Scientist: The target is a DUF4242 domain-containing protein from Bdellovibrionales, and the binder is a nanobody, numbered sequentially rather than by antibody convention.

Target: MPKYVIERNIPGAGQMSETEWQQGSQKSCDVLREMGPAVQWVESYVTDDKVYCVYYAENEGLVSEHAQKAGFPADKISRVRRMIDPTTAEFNQPMGTKSQTTETQMRQ

Starting nanobody: QVQLQESGGGLVQAGGSLRLSCVASGRIDDNDWLVWFRQAPGKERKFVAAIWDVMTGYAESVKGRFTISRDNAKNTVHLQMNSLKPEDTAVYYCHSKNGPTLGEYWGKGTQVTVSS

The two are predicted to dock like this:
């Protein structure tokens, strides 16, 4: 199932209390219960004035539908094409192999 | 298109109270994020308070002194400002963002001056 990152511009988000975010989260969960398993909330990151949400959904339209029903802004919906982390630096490298092969290929 | 108009600013002594109002020309409802910002001379605009549905948030500097509320029947949001300090002196701006439509609107501001 595709993964999406949603950016929500919410002025003052970082200054809302845990109790207020509990209420907002419950609203999201109620809508998800109605919509069924084709859209799933993974996690969200609350910053000063923006919230970054991570969802699995069968399509972008379901992410938009959830936002409309819950009353949340979905300022930008981005489909995740690839996840990278520190282990990505070692991808396709046999254990103990130096990075020289990669450097040589880039020079070619 | 929504237009926002603030009122209720003025000059007040420290420790006094003011009530700001912001009237929207169009319908506002629980899906609107209604926010007060303020801007002191020579400084950047700063968040003061927000209301969305039943959810409210306040800048740390105003918690316990200011209360945001709304009256959807009158398309109005209010900011009750108590225990005012000279540091609260600023132009106060009303801001509206509709969650589903992403429509964003700003008022022209109302001056609040708190004398010591």
């Amino acid at each position: 199932m595709p993964k999406y990152v949603i950016e929500r511009n919410i002025p003052g988000a970082g200054q809302m209390s845990e109790t207020e975010w509990q209420q907002g989260s419950q609203k999201s969960c109620d809508v998800l219960r109605e919509m069924g398993p084709a859209v799933q909330w993974v996690e969200s990151y609350v910053t000063d004035d923006k919230v970054y949400c991570v969802y699995y959904a069968e399509n972008e339209g379901l992410v938009s539908e959830h936002a409309q029903k819950a009353g949340f802004p979905a300022d930008k919906i981005s489909r995740v094409r690839r996840m990278i982390d520190p282990t990505t630096a070692e991808f396709n490298q046999p254990m103990g192999t130096k990075s020289q092969t990669t450097e040589t290929q880039m020079r070619q | 298109q929504v237009q926002l108009q603030e009122s209720g600013g003025g000059l007040v002594q420290a420790g006094g109270s003011l009530r700001l109002s912001c009237v929207a020309s169009g319908r506002i409802d629980d899906n609107d994020w209604l926010v007060w910002f303020r801007q002191a001379p020579g400084k950047e605009r700063k968040f003061v308070a927000a209301i969305w549905d039943v959810m409210t948030g306040y800048a740390e500097s105003v918690k316990g002194r200011f209360t945001i509320s709304r009256d959807n029947a009158k398309n109005t949001v209010h900011l009750q400002m108590n225990s005012l300090k000279p540091e609260d002196t600023a132009v106060y701006y009303c801001h509206s963002k509709n969650g589903p439509t992403l429509g964003e609107y700003w008022g022209k501001g109302t001056q609040v001056t708190v004398s010591s």

Where do they meet?

Colleague: The target's site includes loops around P11 and G71 to A74, strand residues N9 and D75, and helical residues such as Q15, E20, K27 and Q68. All three nanobody CDRs and some framework residues reach it. These structures and binding outcomes are all computed, with no measurements behind them. Each design is compared with the best so far, the parent sequence, and only improvements carry forward.

Scientist: What does D53N do in the binder's CDR2?

Colleague: It is predicted to weaken binding greatly. D53 forms a salt bridge with target K27, and with asparagine the complex cannot be modelled reliably. The two side chains are similar in size, so the charge probably matters.

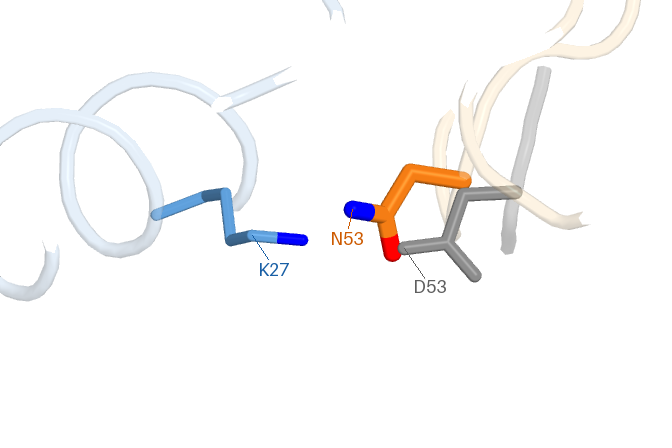
D53N beside target K27, with the old side chain gray, the new one orange and the target blue. The close-ups each come from a single predicted structure, whose polar contacts are dashed; only those that persist from model to model count as bonds in the text.

Scientist: And V35M/H95I, in CDR1 and CDR3?

Colleague: That pair is expected to reduce affinity. Both original residues graze target P11. Methionine rests more fully against it, while isoleucine has no lasting target contact. Neither substitution can be blamed individually.

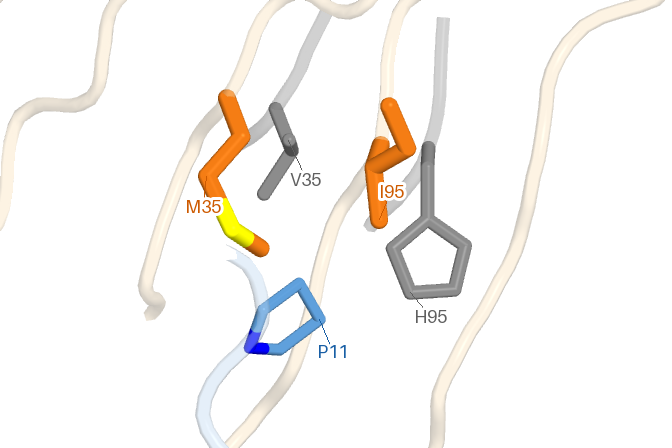
V35M/H95I near target P11.

Scientist: What about T56K/A59V in CDR2?

Colleague: This design is predicted to strengthen binding and becomes the parent sequence. T56 only brushes target M16 and E20, whereas K56 hydrogen-bonds to E20 through its backbone. Position 59 stays marginal to target Q15, and binder N31 gains contact with target G71. The new bond may help, though the substitutions share the credit.

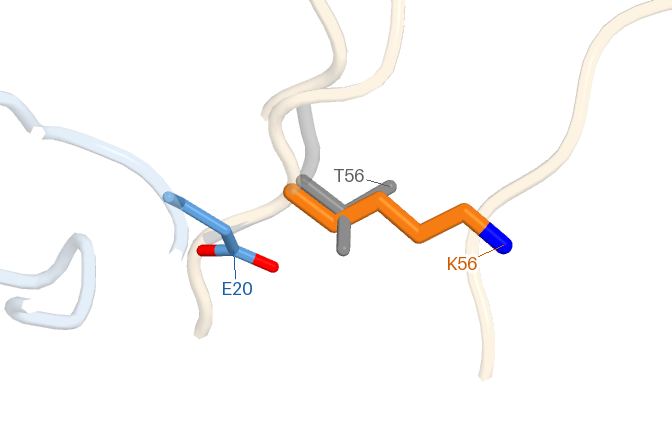
T56K with target E20.

Scientist: How does V35Y/Y58T/K97R fare?

Colleague: It is expected to enhance affinity, so all three carry forward. Their contacts hardly explain why: position 35 still lies against target P11, 58 skims Q15, and arginine keeps lysine's hydrogen bond to the N9 backbone and salt bridge with D75. Binder N31 and W33 even lose packing against target G71 and M16, respectively.

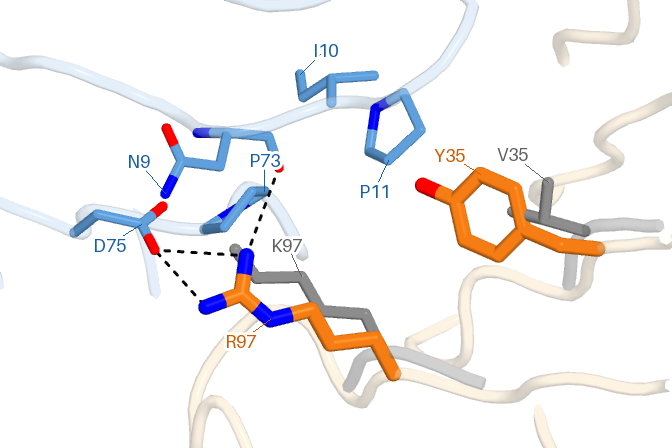
K97R and V35Y among target N9, I10, P11, P73 and D75.

Scientist: What happens with G103E in CDR3?

Colleague: The substitution is predicted to strengthen binding and joins the parent sequence. Neither residue touches the target consistently, but binder W52 gains a hydrogen bond to the backbone of target G71. The effect may be indirect, perhaps because replacing a flexible glycine restricts the loop.

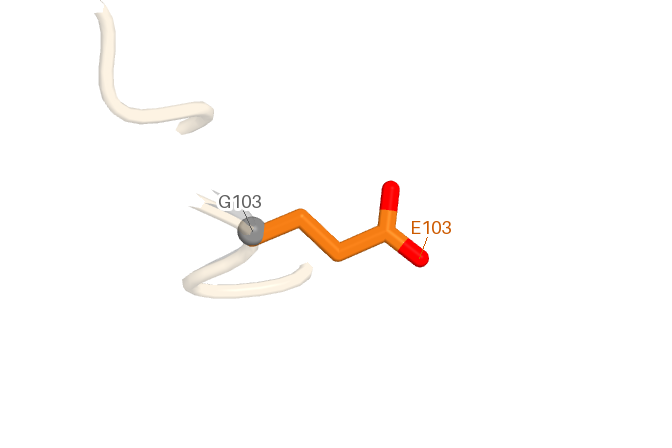
G103E, with no target residue near enough to draw.

Scientist: Suppose Y35V/T58Y/R97K restores those starting residues.

Colleague: That is expected to reduce affinity sharply. The three positions keep their contacts, but binder W33 trades its contacts with target G71 and F72 for M16, and binder E60 loses its backbone hydrogen bond to target Q15. The parent trio may help position the surrounding interface.

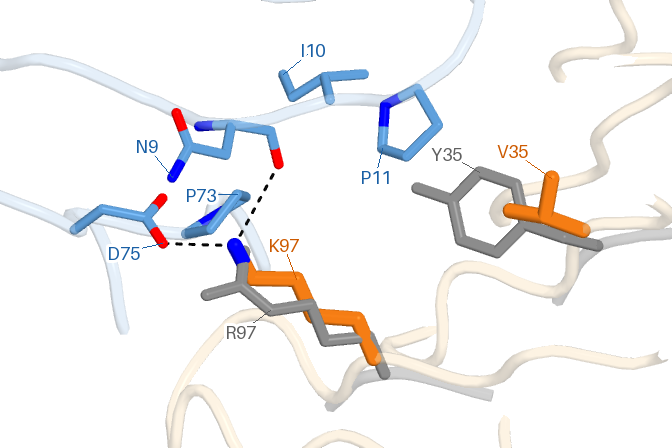
R97K and Y35V with target N9, I10, P11, P73 and D75.

Scientist: And V54L/V59A in CDR2?

Colleague: Together they are predicted to weaken binding. V54 nestles against target Q23 and K27, while leucine only skims E20 and Q23, and binder M55 loses its packing against target G24. Position 59 still grazes target Q15. Compact valine may fit this helix better, although the pairing leaves that uncertain.

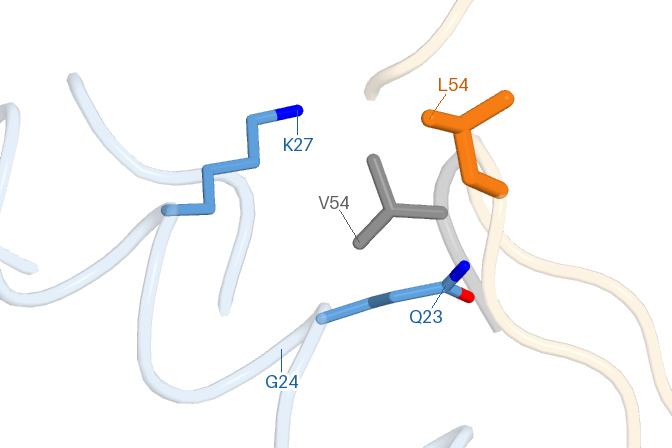
V54L beside target Q23, G24 and K27.

Scientist: What comes of D30T/V54H/L102N?

Colleague: It is expected to reduce affinity greatly. Position 30 remains peripheral to target K27, and H54 keeps only a faint touch on Q23. In CDR3, N102 swaps leucine's packing against target P73 and D75 for a hydrogen bond to D75. That polar contact plausibly fails to repay the packing lost at both positions.

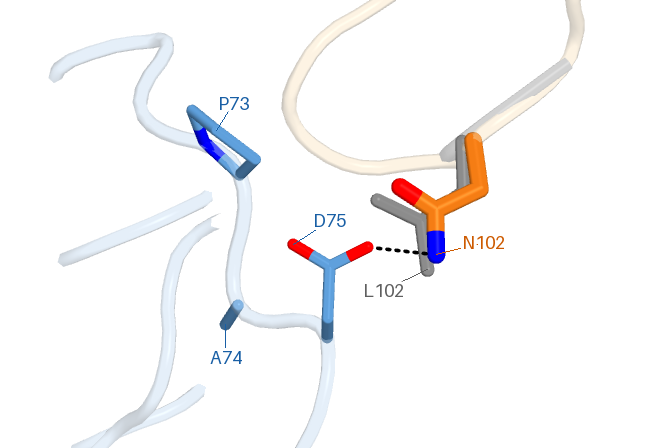
L102N with target P73, A74 and D75.

Scientist: How about W52K in CDR2?

Colleague: Lysine there is predicted to weaken binding severely. Tryptophan spans target K27, G71 and F72 and hydrogen-bonds to the G71 backbone. Lysine touches G71 and bonds to the A70 backbone, but binder D53 loses its salt bridge. A flexible cation near target K27 seems a poor replacement for the broad ring.

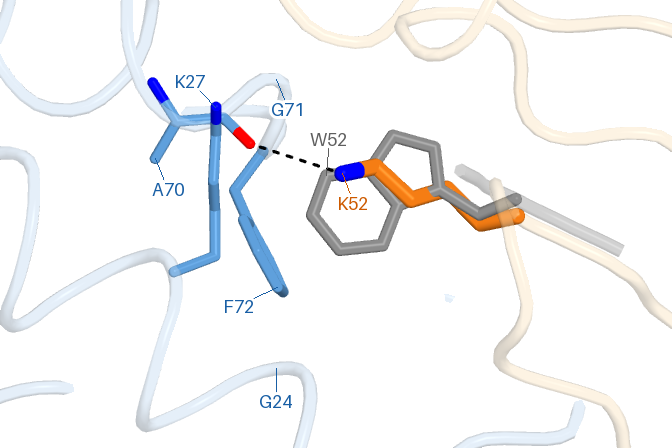
W52K among target G24, K27, A70, G71 and F72.

Scientist: What does Y35L/R97Y/G99V give?

Colleague: The combination is expected to reduce affinity markedly. L35 still meets target P11, and V99 adds packing against F72 and P73. Y97 hydrogen-bonds to target N9 and D75 but cannot form the salt bridge. Binder W52 also loses its K27 packing and G71 bond, so the added contacts may come at the expense of more useful ones.

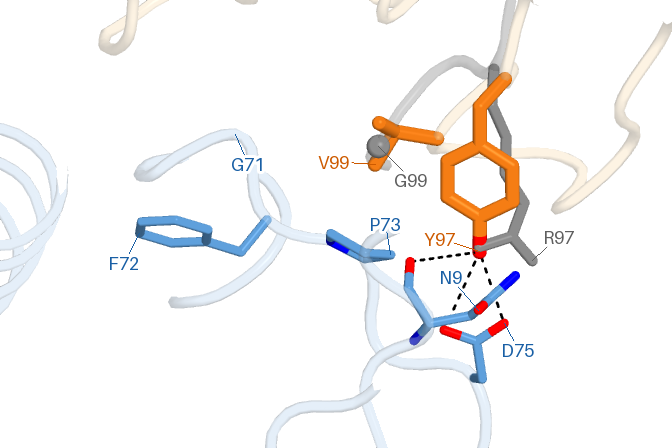
R97Y and G99V near target N9, G71, F72, P73 and D75.

Scientist: And L102E alone?

Colleague: It is predicted to weaken binding. Glutamate gives up leucine's contact with target P73 and puts a negative charge beside target D75. Lost nonpolar packing and repulsion probably both contribute.

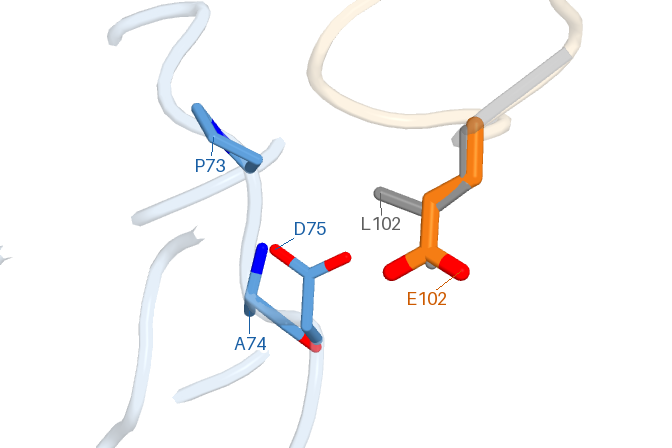
L102E beside target P73, A74 and D75.

Scientist: How does Y35F/R97N/L102I compare?

Colleague: This design is expected to reduce affinity substantially. F35 preserves the contact with target P11, but the short, neutral N97 loses both the N9 hydrogen bond and the D75 salt bridge. I102 scarcely reaches D75 and no longer covers P73. New contacts from binder N31 and W33 apparently cannot compensate.

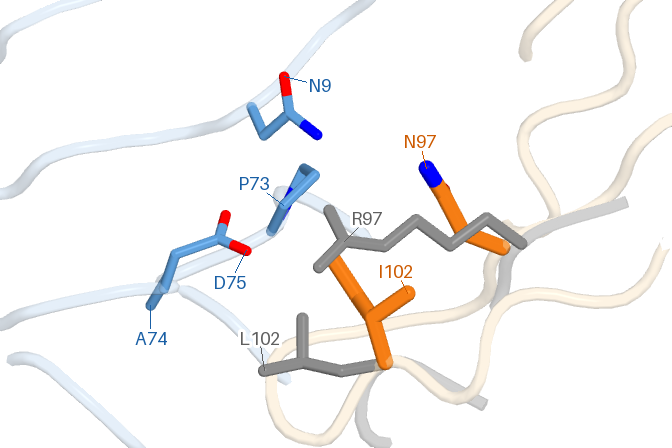
R97N and L102I with target N9, P73, A74 and D75.

Scientist: What about T58P/R97Y?

Colleague: The pair is predicted to weaken binding greatly. P58 loses a faint contact with target Q15. Y97 lies against target P73 and hydrogen-bonds to D75, without arginine's salt bridge or N9 bond, and binder W33 and W52 lose contacts too. This fits a need for positive charge at 97, though proline could also distort CDR2.

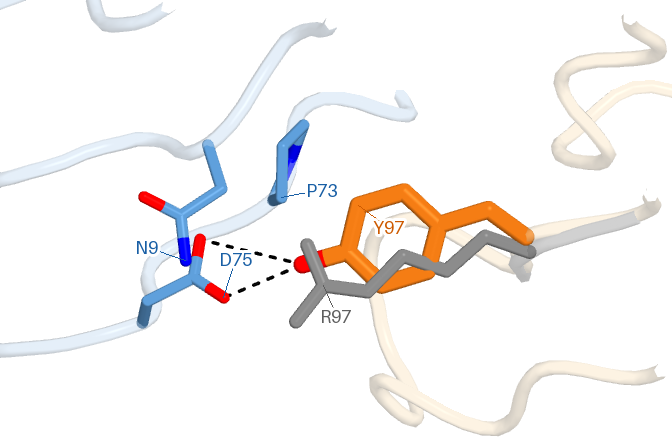
R97Y near target N9, P73 and D75.

Scientist: And G57L/G99W?

Colleague: Those are expected to reduce affinity sharply. G57 sits just at target M16, and G99 skirts the target's G71 to A74 loop. The variant has no dependable bound arrangement, so crowding or lost backbone flexibility is only a guess.

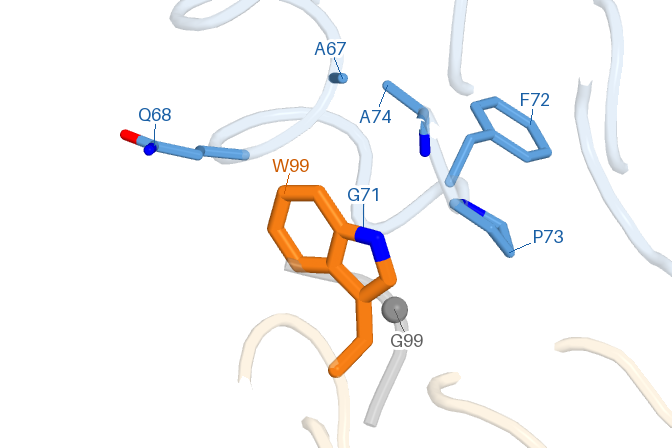
G99W with target A67, Q68, G71, F72, P73 and A74.

Scientist: What is the effect of W52Y?

Colleague: Tyrosine is predicted to weaken binding severely. It retains packing against target G71 and F72 and hydrogen-bonds to K27 and the A70 and G71 backbones. However, the packing against K27 disappears, as does binder K56's bond to target E20. As with lysine, tryptophan's larger surface seems worth more than new polar contacts.

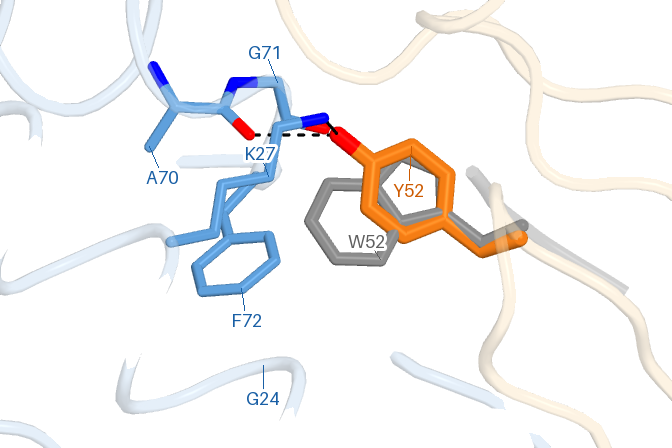
W52Y among target G24, K27, A70, G71 and F72.

Scientist: How does N31Q/P100Q, in CDR1 and CDR3, turn out?

Colleague: It is expected to reduce affinity greatly. Position 31 stays at the fringe of target Q68 and G71, while Q100 keeps proline's packing against Q68 but not G71. That modest contact change hardly explains the drop; proline's rigidity may also matter.

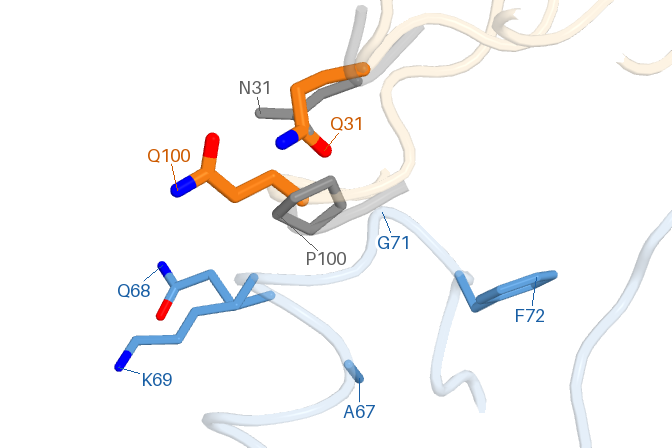
P100Q and N31Q near target A67, Q68, K69, G71 and F72.

Scientist: And Y35W/D53Q/P100F?

Colleague: This set is predicted to weaken binding. W35 adds a hydrogen bond to the backbone of target P11, but Q53 forfeits the K27 salt bridge and F100 holds Q68 without G71. Binder L102 also loses its packing against target D75. The losses presumably outweigh the gain.

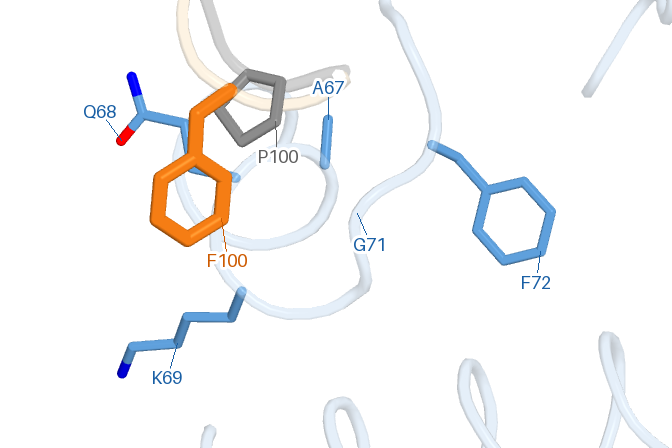
P100F beside target A67, Q68, K69, G71 and F72.

Scientist: What does N31T/P100K do?

Colleague: It is expected to reduce affinity. T31 remains marginal, brushing target G71, and K100 retains only the Q68 contact. Binder W52 loses its G71 bond and L102 its D75 packing, which suggests that proline may help organize nearby contacts.

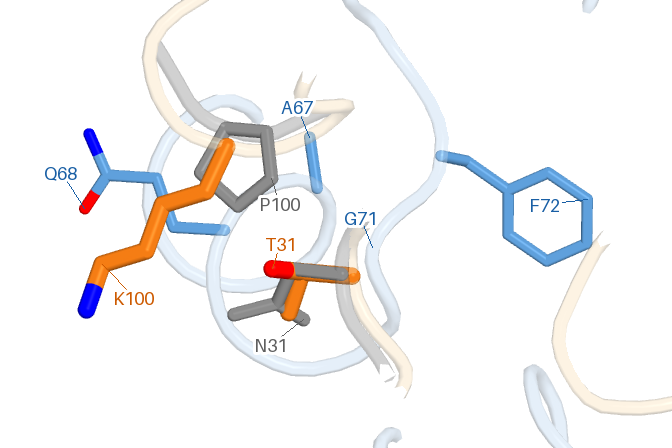
P100K and N31T with target A67, Q68, G71 and F72.

Scientist: Which design is best overall?

Colleague: The one carrying V35Y/T56K/Y58T/A59V/K97R/G103E. That combination is predicted to strengthen binding greatly over the start, and its interface is modelled with confidence.

Final nanobody: QVQLQESGGGLVQAGGSLRLSCVASGRIDDNDWLYWFRQAPGKERKFVAAIWDVMKGTVESVKGRFTISRDNAKNTVHLQMNSLKPEDTAVYYCHSRNGPTLEEYWGKGTQVTVSS

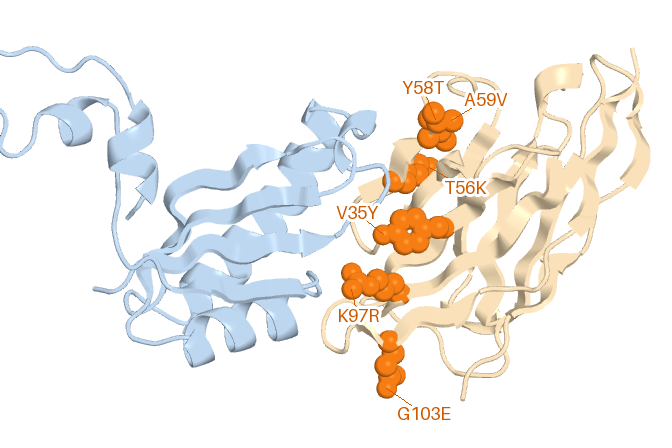
The final complex, with the target pale blue, the binder pale orange and side chains that differ from the start as orange spheres.

Scientist: So what does this target want from a binder?

Colleague: The predictions favor aromatic cover for its loops: binder Y35, F37 and F47 around target P11, W33 against I10, F72 and P73, and above all a tryptophan at 52 across K27, G71 and F72. They also favor matched charges, with acidic binder D53 facing target K27 and basic R97 facing D75.

Nonpolar side chains complete the modelled fit: binder V54 and M55 along the target helix containing E20 and K27, P100 against Q68 and G71, and L102 against P73. Binder K56, T58, V59 and E103 belong to the favored combination, though only E103's benefit is isolated.

The predictions argue against replacing W52, neutralizing either salt bridge or putting an acid at 102. They also disfavor designs that replace P100 or enlarge V54, G57 or G99, although that evidence, like the evidence for position 97, comes from combined substitutions.